A nanobody on a leucine-rich repeat protein, one replacement at a time

The target is putative ras suppressor protein 1 isoform X1 from Pancrustacea, a protein built from leucine-rich repeats; the sequence used may be only one domain of it. The binder is a nanobody, a single antibody domain that reaches its target mainly through three variable loops, CDR1 to CDR3. Both the structures and the binding changes described here are what a computational model predicts, not what anyone observed.

Target sequence: MSKAARKALDEARETGNPELDLQEKQITSLEELPGLLSLEHITRLTLTHNRLTKVPAAIANLINLEILNLFNNIIEELPTSISSLNKLRILNVGMNRLDELPRGFGSFPVLEVLDITYNNISEGDSLPGNFFMLGEPLGGSSSRSWSTGSFGHKILFASRR

Starting nanobody: QVQLVESGGGLVQAGGSLRLSCAASGFTLSDYDNRWYRQAPGKEREWVAAIYDSGGPTYYADSVKGRFTISRDNAKNTVYLQMNSLKPEDTAVYYCNVKSPFGGWFEEDYWGQGTQVTVSA

This is the structural model for those sequences.
């Protein structure tokens, strides 16, 4: 664990800062960061440009998380518990090695932006059946109807393509 | 041509108040997380307050809770920091900062030039 990563963790804990920026820290596992997954006040977690291969199920302990940025890692799978993050608005997992999304992935109540670009996901077969319902978080008309514009277009534009 | 321009700093006696402004040009502030940081001489820059993108909540460092209030006027594309009950330890250069809530290929993190706040005993 780098000095910079330890310092960032200590600052978030000591100041109450809801943001934790751990970009470019050569992190290979979140479990090597003592106490990270206990910082329940965190609403924004940035882990871009690291070497993560997986996200532990304990990510769901960060119950106030609104933004999770995992862009440009080597992540091969996401835990099913990630969909229990009921405040998550933005999930960026672009530039990883995902070949599928976990079951229940489309059940996020408030998700607005999902970036899954530059992974190994096939359009039809790798997406969970409830993936398309992410375009109707609240106020949907007949409930479960799919919305192309709010999900697919948003994700592509938000990935800075 | 993204610019953040802070103003409103100055000299004030302990117990006094100041309001800092950060006017943005070249982009819409409410699309970004807006933050205030401060840096006292010889110390590292420290986070003070945040107001998050469109309709987002506000957050404060423990050292300023109850005394400082961050707010945003979207029509003027300006974020404010109201500082009440100022203490000498609040003396610092205060910086406005914006960060994209989305992130990705390019991290967009913009800083203003800073405005000096000096609180005399």

Residues are numbered sequentially along each chain, not by an antibody numbering scheme.

The site on the target is mostly polar and charged. Acidic E19 and D21 lie on strands near basic R44, with K7 on a helix and R89 in a loop. P18 and T43 offer a less charged patch, while I67, F71 and I90 provide greasy ground beside the polar N69 and N92.

In the starting model, binder CDR1 supplied D33, paired with target R44 though close to the like-charged E19, and R35, paired with E19. CDR2 supplied Y52, D53 and Y59. In CDR3, K99 paired with D21, P101 and F102 packed against I90, and W105 covered F71, M95 and Y118. Framework residues E44 and W47 met K7 and the G16–P18 stretch. This was the first current lead.

The first candidate combined Y59→L in CDR2 with S100→Q in CDR3. Y59 had packed against target P18 and T43; S100 had no steady contact. The pair was predicted to bind far more weakly than the current lead, which stayed in place. The model could not place the binder with confidence, so no new contacts can be read. Leucine is smaller than tyrosine and has no aromatic ring, which may have cost contact at P18.

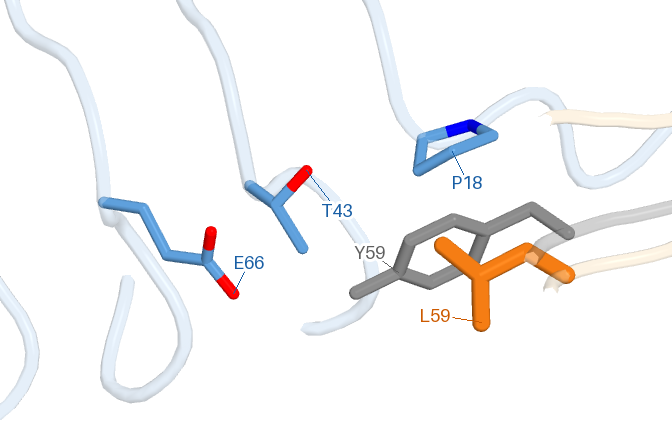
Y59→L near target residues P18, T43 and E66, with the old side chain gray, the new one orange and the target's residues blue. In every panel, a dashed line is a polar contact in that particular model; a bond that most other predictions lack is treated as absent in the text.

Next came R35→I in CDR1, Y52→E in CDR2 and G104→Y in CDR3. R35 had paired with target E19, Y52 had touched P18, E19 and R44 and hydrogen-bonded to E19, and G104 had lain lightly against N69, F71 and N92. This candidate, too, was predicted to bind far more weakly, and the lead was kept. With no reliable placement, the cause remains open, but E52 would bring a negative charge towards the negative E19.

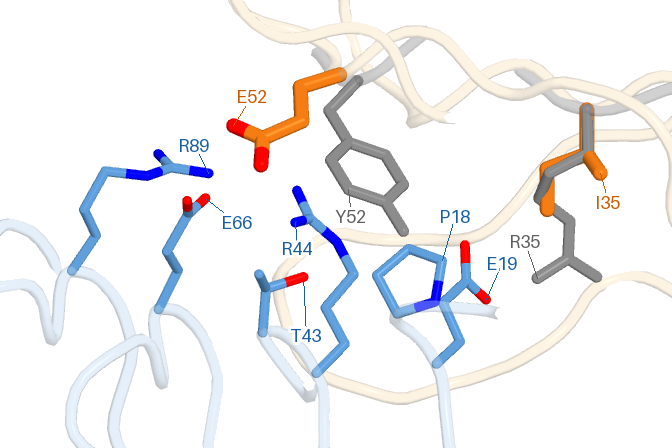
Y52→E and R35→I, laid onto the earlier design's pose, near target P18, E19, T43, R44, E66 and R89.

Another candidate paired Y52→W with G103→Y. The old Y52 contacts were those just described; G103, in CDR3, gave a backbone hydrogen bond to target N92. Predicted binding was about the same, and the lead was not replaced. W52 still packed against P18 and R44 and hydrogen-bonded to T43 instead of E19, while Y103 kept its backbone bond to N92. The pose shifted: K99 gained a salt bridge with E19, but R35, P101 and F102 lost some packing. These gains and losses may roughly have cancelled.

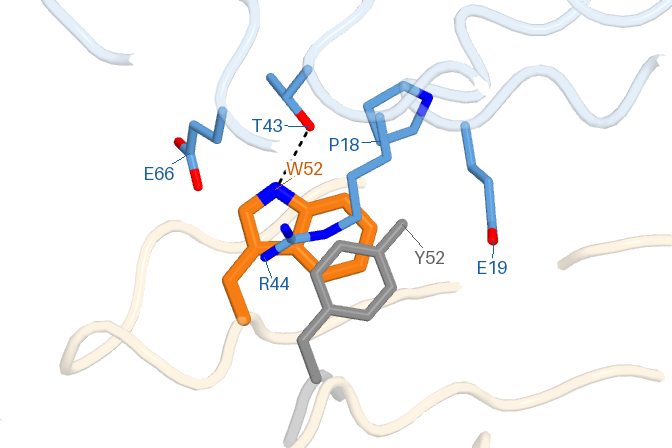
Y52→W beside target residues P18, E19, T43, R44 and E66.

D33→A and Y52→I were then tried together. D33 had paired with and packed against target R44, and Y52 had bridged P18, E19 and R44. The outcome was a large predicted loss of binding, so the lead stood. No dependable pose was produced. Alanine has no charge with which to hold R44, a plausible part of the loss, though the isoleucine may have contributed.

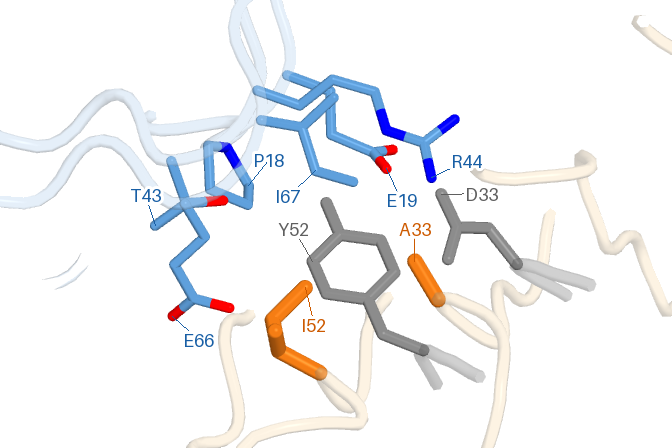
Y52→I and D33→A near target P18, E19, T43, R44, E66 and I67.

The same two positions were changed differently in D33→H with Y52→F, starting from the same contacts with R44, P18 and E19. Again the candidate was predicted to bind far more weakly and was dropped, without a trustworthy pose. Histidine lacks the negative charge that aspartate offered R44, which may have mattered; this pair alone cannot say whether F52 did harm.

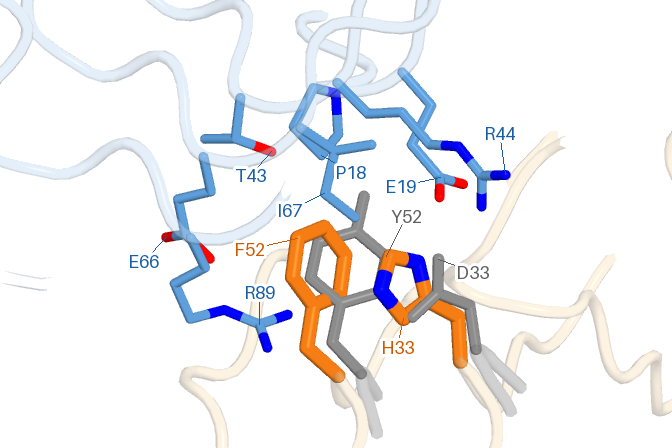
Y52→F and D33→H near target P18, E19, T43, R44, E66, I67 and R89.

A larger set joined A50→L in CDR2 to F102→W and G103→N in CDR3. A50 had only grazed target E19, F102 had packed against I90, V113 and S159, and G103 had its backbone bond to N92. This candidate was predicted to bind more weakly, and the lead remained. L50 now packed against P18 and E19, and W102 against I90, N92 and V113, but N103 had no steady contact. The pose moved, and D33, R35 and Y52 each lost packing, although Y52 gained a hydrogen bond to T43. The bulkier side chains may have won contacts of their own at the expense of others.

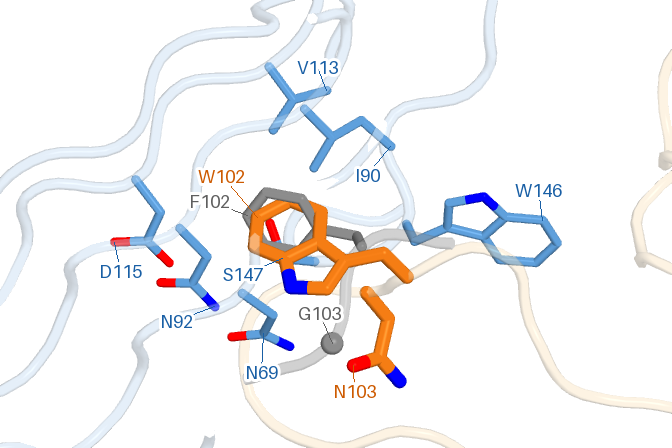
F102→W and G103→N near target N69, I90, N92, V113, D115, W146 and S147.

Y52→F returned in new company, with G56→S in CDR2 and F106→N in CDR3. Y52 had its packing and its hydrogen bond to target E19; G56 and F106 had no steady contacts. This candidate was predicted to bind more tightly and became the current lead. F52 kept the packing on P18, E19 and R44 without the hydrogen bond, S56 and N106 still touched nothing steadily, and W47 gained contact with T15. The contacts do not fully explain the gain, nor can it be credited to one replacement. They do show F52 to be tolerable, which shifts suspicion for the earlier failure towards H33.

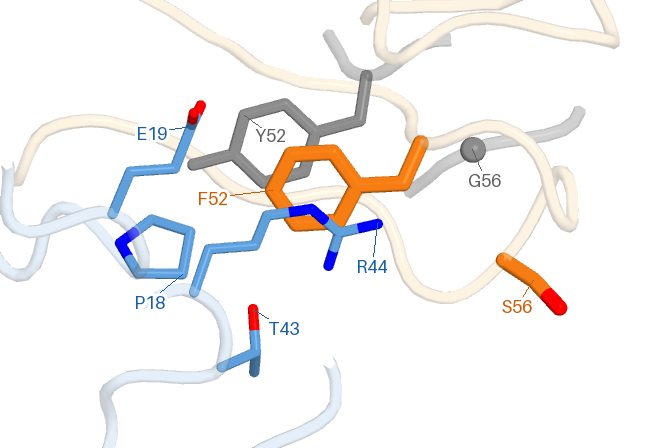
Y52→F and G56→S near target residues P18, E19, T43 and R44.

On this new lead, D53→A in CDR2 was combined with P101→R and F102→L in CDR3. D53 had formed salt bridges with target R44 and R89, P101 had packed against I90, and F102 against I90 and V113. Predicted binding fell by a wide margin, and the lead was retained. The model settled on no clear pose. Losing the negative charge opposite two arginines is one likely contributor among three changes.

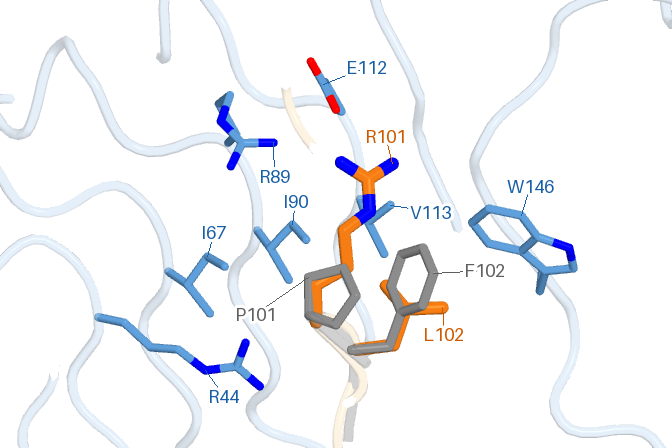
F102→L and P101→R near target R44, I67, R89, I90, E112, V113 and W146.

F52→Y and S56→G restored two starting residues, alongside E108→Y in CDR3. F52 had packed against target P18, E19 and R44; S56 and E108 had no steady contacts. The result was weaker predicted binding, and the lead held. Y52 regained its hydrogen bond to E19, and the backbone of F102 gained one to N69, but the pose shifted and W47 lost T15. The extra hydrogen bonds evidently did not compensate in the model, though which replacement did the damage is unclear.

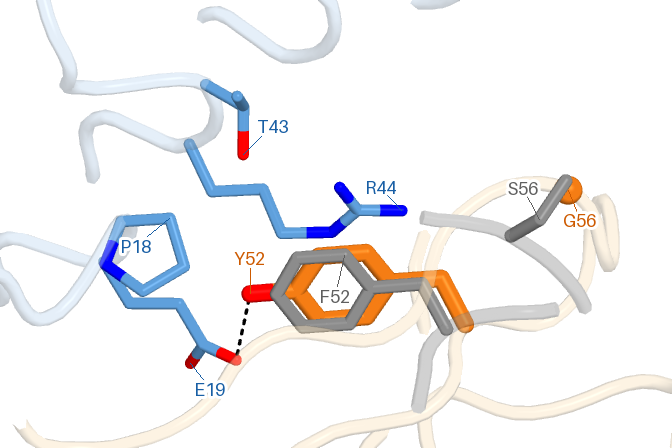
F52→Y and S56→G near target residues P18, E19, T43 and R44.

R35→L, D53→N and G103→S followed. R35 had paired with target E19, D53 with R44 and R89, and G103 had only skimmed N69 and N92. The candidate was predicted to bind far more weakly, leaving the lead unchanged, and its pose was too uncertain to interpret. Leucine and asparagine are both uncharged, so two sets of charge pairs were probably weakened at once.

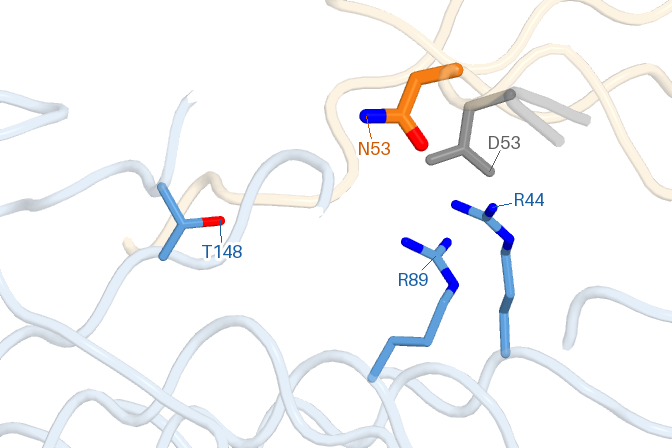
D53→N near target residues R44, R89 and T148.

The next pair was R35→E in CDR1 and P101→G in CDR3. R35 had its salt bridge to target E19, and P101 its packing against I90. A steep loss of binding was predicted, and the lead was kept. No firm placement emerged. Glutamate at 35 would set negative against negative at E19, a likely reason, while glycine would also give up side-chain contact with I90.

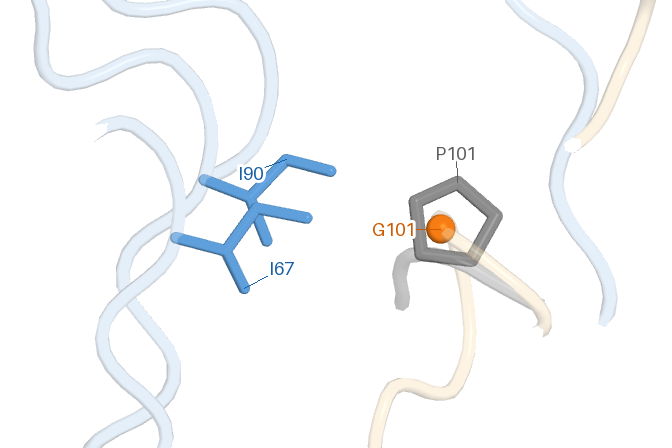
P101→G, laid onto the earlier design's pose, near target residues I67 and I90.

D31→Y in CDR1 was tested with G103→M and E107→L in CDR3. D31 had no steady contact, G103 lay lightly by target N69 and N92, and E107 lightly by Q23, T48 and N69. The candidate was predicted to bind more weakly and was set aside. Y31 still found no steady partner, M103 made a backbone hydrogen bond to N69, and L107 packed against Q23. The new contacts do not explain the loss, though a greasy leucine may suit those polar neighbours poorly.

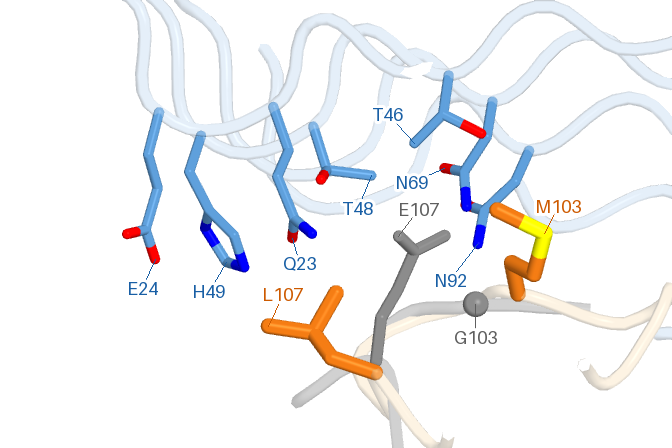
E107→L and G103→M near target Q23, E24, T46, T48, H49, N69 and N92.

F52→V, F102→S and G104→T came together next. F52 had packed against target P18, E19 and R44, F102 against I90 and V113, and G104 had lightly touched H49, N69, F71 and N92. Binding was predicted to be far weaker, so the lead was not displaced, and the pose could not be trusted. Valine and serine each give up an aromatic ring, probably costing packing at both ends of the site.

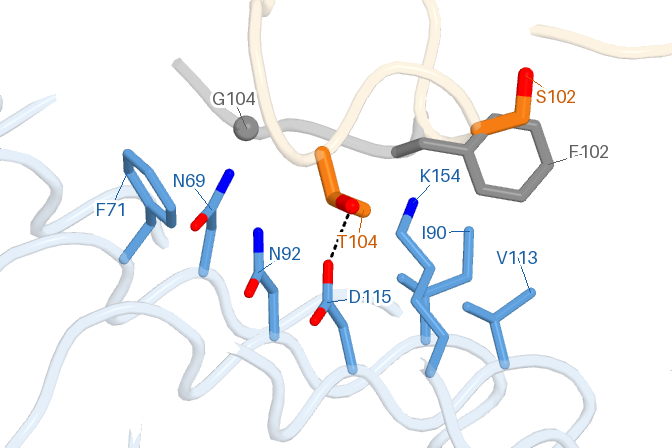
F102→S and G104→T near target N69, F71, I90, N92, V113, D115 and K154.

F52→E was then joined with W105→L in CDR3. F52 had the same packing as before, and W105 had covered target F71, M95 and Y118. This candidate also suffered a large predicted loss, and the lead remained, again with no pose to rely on. As with the earlier glutamate at 52, a negative charge near E19 is a likely problem; the share due to L105 is unknown.

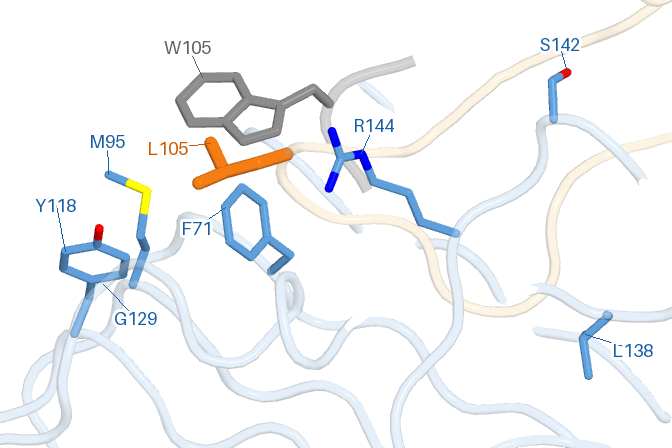
W105→L near target F71, M95, Y118, G129, L138, S142 and R144.

S54→T in CDR2 was paired with W105→P. S54 had no steady contact, and W105 still packed against target F71, M95 and Y118. The pair was predicted to bind more tightly and became the current lead. T54 brushed R89, while P105 kept F71 and added a backbone hydrogen bond to H49. The pose shifted: F102 moved its packing from V113 to I67, P101 lost I90, and the backbones of G103 and G104 hydrogen-bonded to N92 and N69. These polar contacts may have outweighed the lost tryptophan packing.

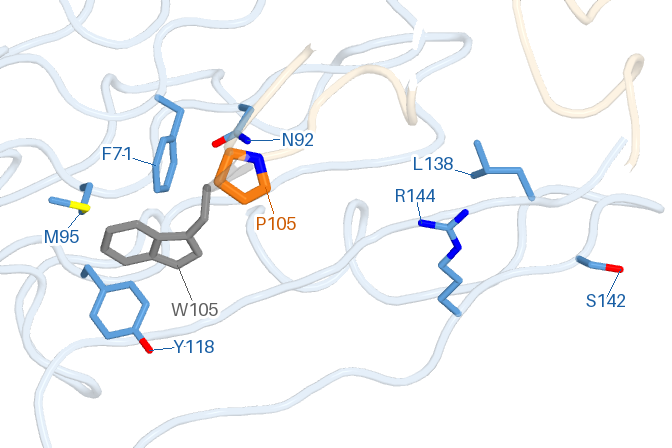
W105→P near target F71, N92, M95, Y118, L138, S142 and R144.

On that lead, S100→L was combined with E107→Y, both in CDR3. S100 touched nothing steadily, but E107 now hydrogen-bonded to target T46 and N69, packed against T46, and gave a backbone hydrogen bond to Q23. The candidate was predicted to bind far more weakly, so the lead stayed. Neither new residue made steady contact; F102 lost I67, and the hydrogen bonds from G104 to N69 and N106 to H49 disappeared. Tyrosine lacks glutamate's charge, which may be why it did not hold this polar patch.

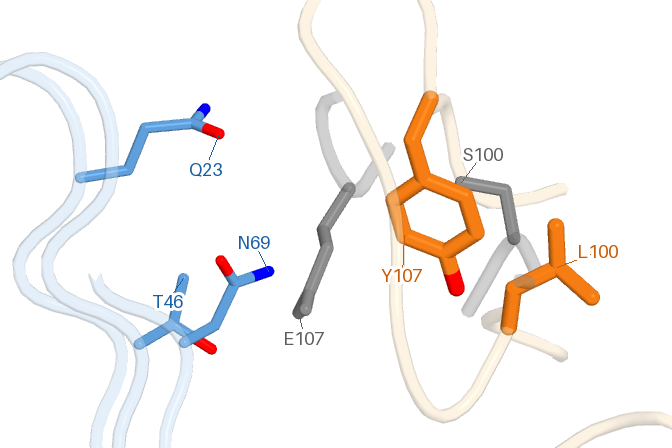
E107→Y and S100→L near target residues Q23, T46 and N69.

E107→Y was next paired with P57→S in CDR2. E107 had the contacts just listed, and P57 had none that were steady. Predicted binding again dropped heavily, and the lead was unchanged. Y107 and S57 made no steady contacts. F102 swapped I67 for V113, and G104 lost its bond to N69. The shared loss of E107's polar contacts is the likeliest thread, though E107→Y had not been tested alone.

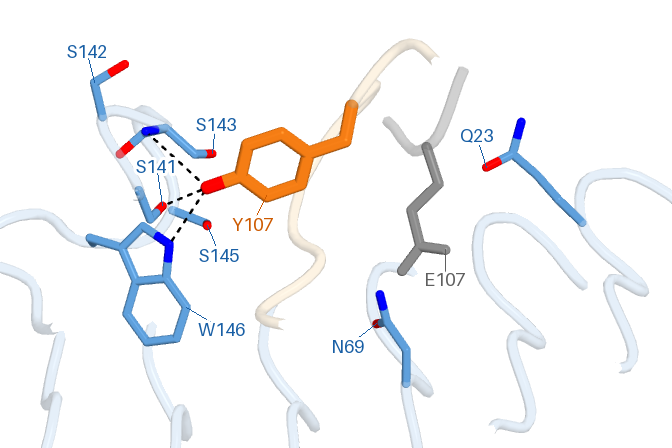
E107→Y near target Q23, N69, S141, S142, S143, S145 and W146.

The same pair was then extended with F102→I. In the lead, F102 packed against target I67, E107 held Q23, T46 and N69, and P57 stood clear. The trio was predicted to bind more weakly than the lead, though the loss was less severe than for the pair alone, and it was not adopted. I102 packed against I90 and V113 and made a backbone hydrogen bond to N92; Y107 again held nothing. Bonds from G104, P105 and N106 were lost, and E44 came near the like-charged E11. Isoleucine, also greasy, may have recovered some contact in this altered pose.

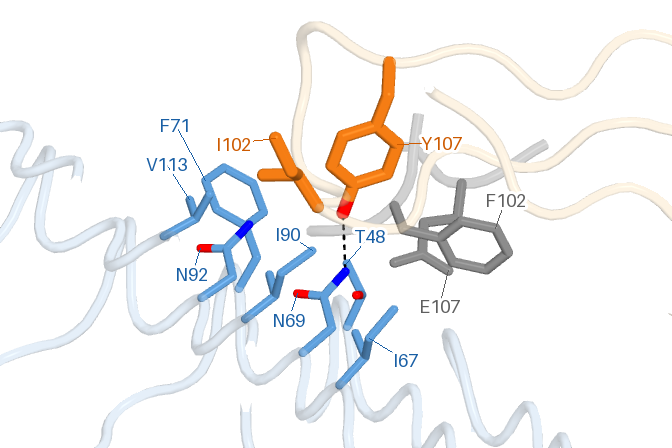
F102→I and E107→Y near target T48, I67, N69, F71, I90, N92 and V113.

That was the last candidate. The overall best was the lead formed by S54→T and W105→P on top of Y52→F, G56→S and F106→N. It is predicted to bind more tightly than the starting nanobody, with moderate confidence in its interface.

Final nanobody: QVQLVESGGGLVQAGGSLRLSCAASGFTLSDYDNRWYRQAPGKEREWVAAIFDTGSPTYYADSVKGRFTISRDNAKNTVYLQMNSLKPEDTAVYYCNVKSPFGGPNEEDYWGQGTQVTVSA

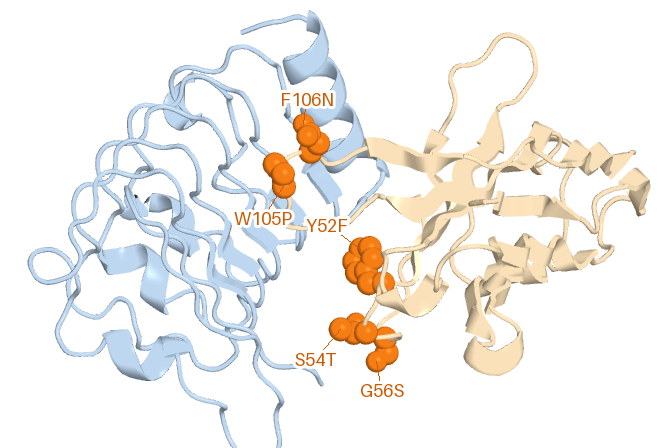
The whole final complex, with the target pale blue, the binder pale orange and the side chains that differ from the start shown as orange spheres.

What the predictions favor is a binder that matches this target's charges and keeps a ring over P18. Binder D33 and D53 should stay negative to face target R44, with D53 also reaching R89; R35 should stay positive for E19. Every uncharged or reversed version tried there failed badly, though always alongside other changes. K99 and E44, paired with D21 and K7, were never varied, so their value is inferred only from contacts.

Position 52 favors an aromatic side chain: phenylalanine served in the best design and tryptophan roughly held its own, while glutamate, isoleucine and valine appeared only in candidates with large losses. Y59 is probably best left aromatic too, on the evidence of one combined trial. Position 102 favors a greasy residue near I67 and I90, with phenylalanine the safest choice. Position 105 need not be tryptophan, since proline was accepted in the best design.

At the tip of CDR3, G104 is best left small, and E107 is best kept for its polar contacts with Q23, T46 and N69; leucine and tyrosine there came only with weaker predicted binding. The main things to avoid are negative charge beside E19, lost charge opposite R44, and bulk that gains one contact by shifting the rest. Because most replacements were tested in groups, these remain predicted preferences, not proven rules.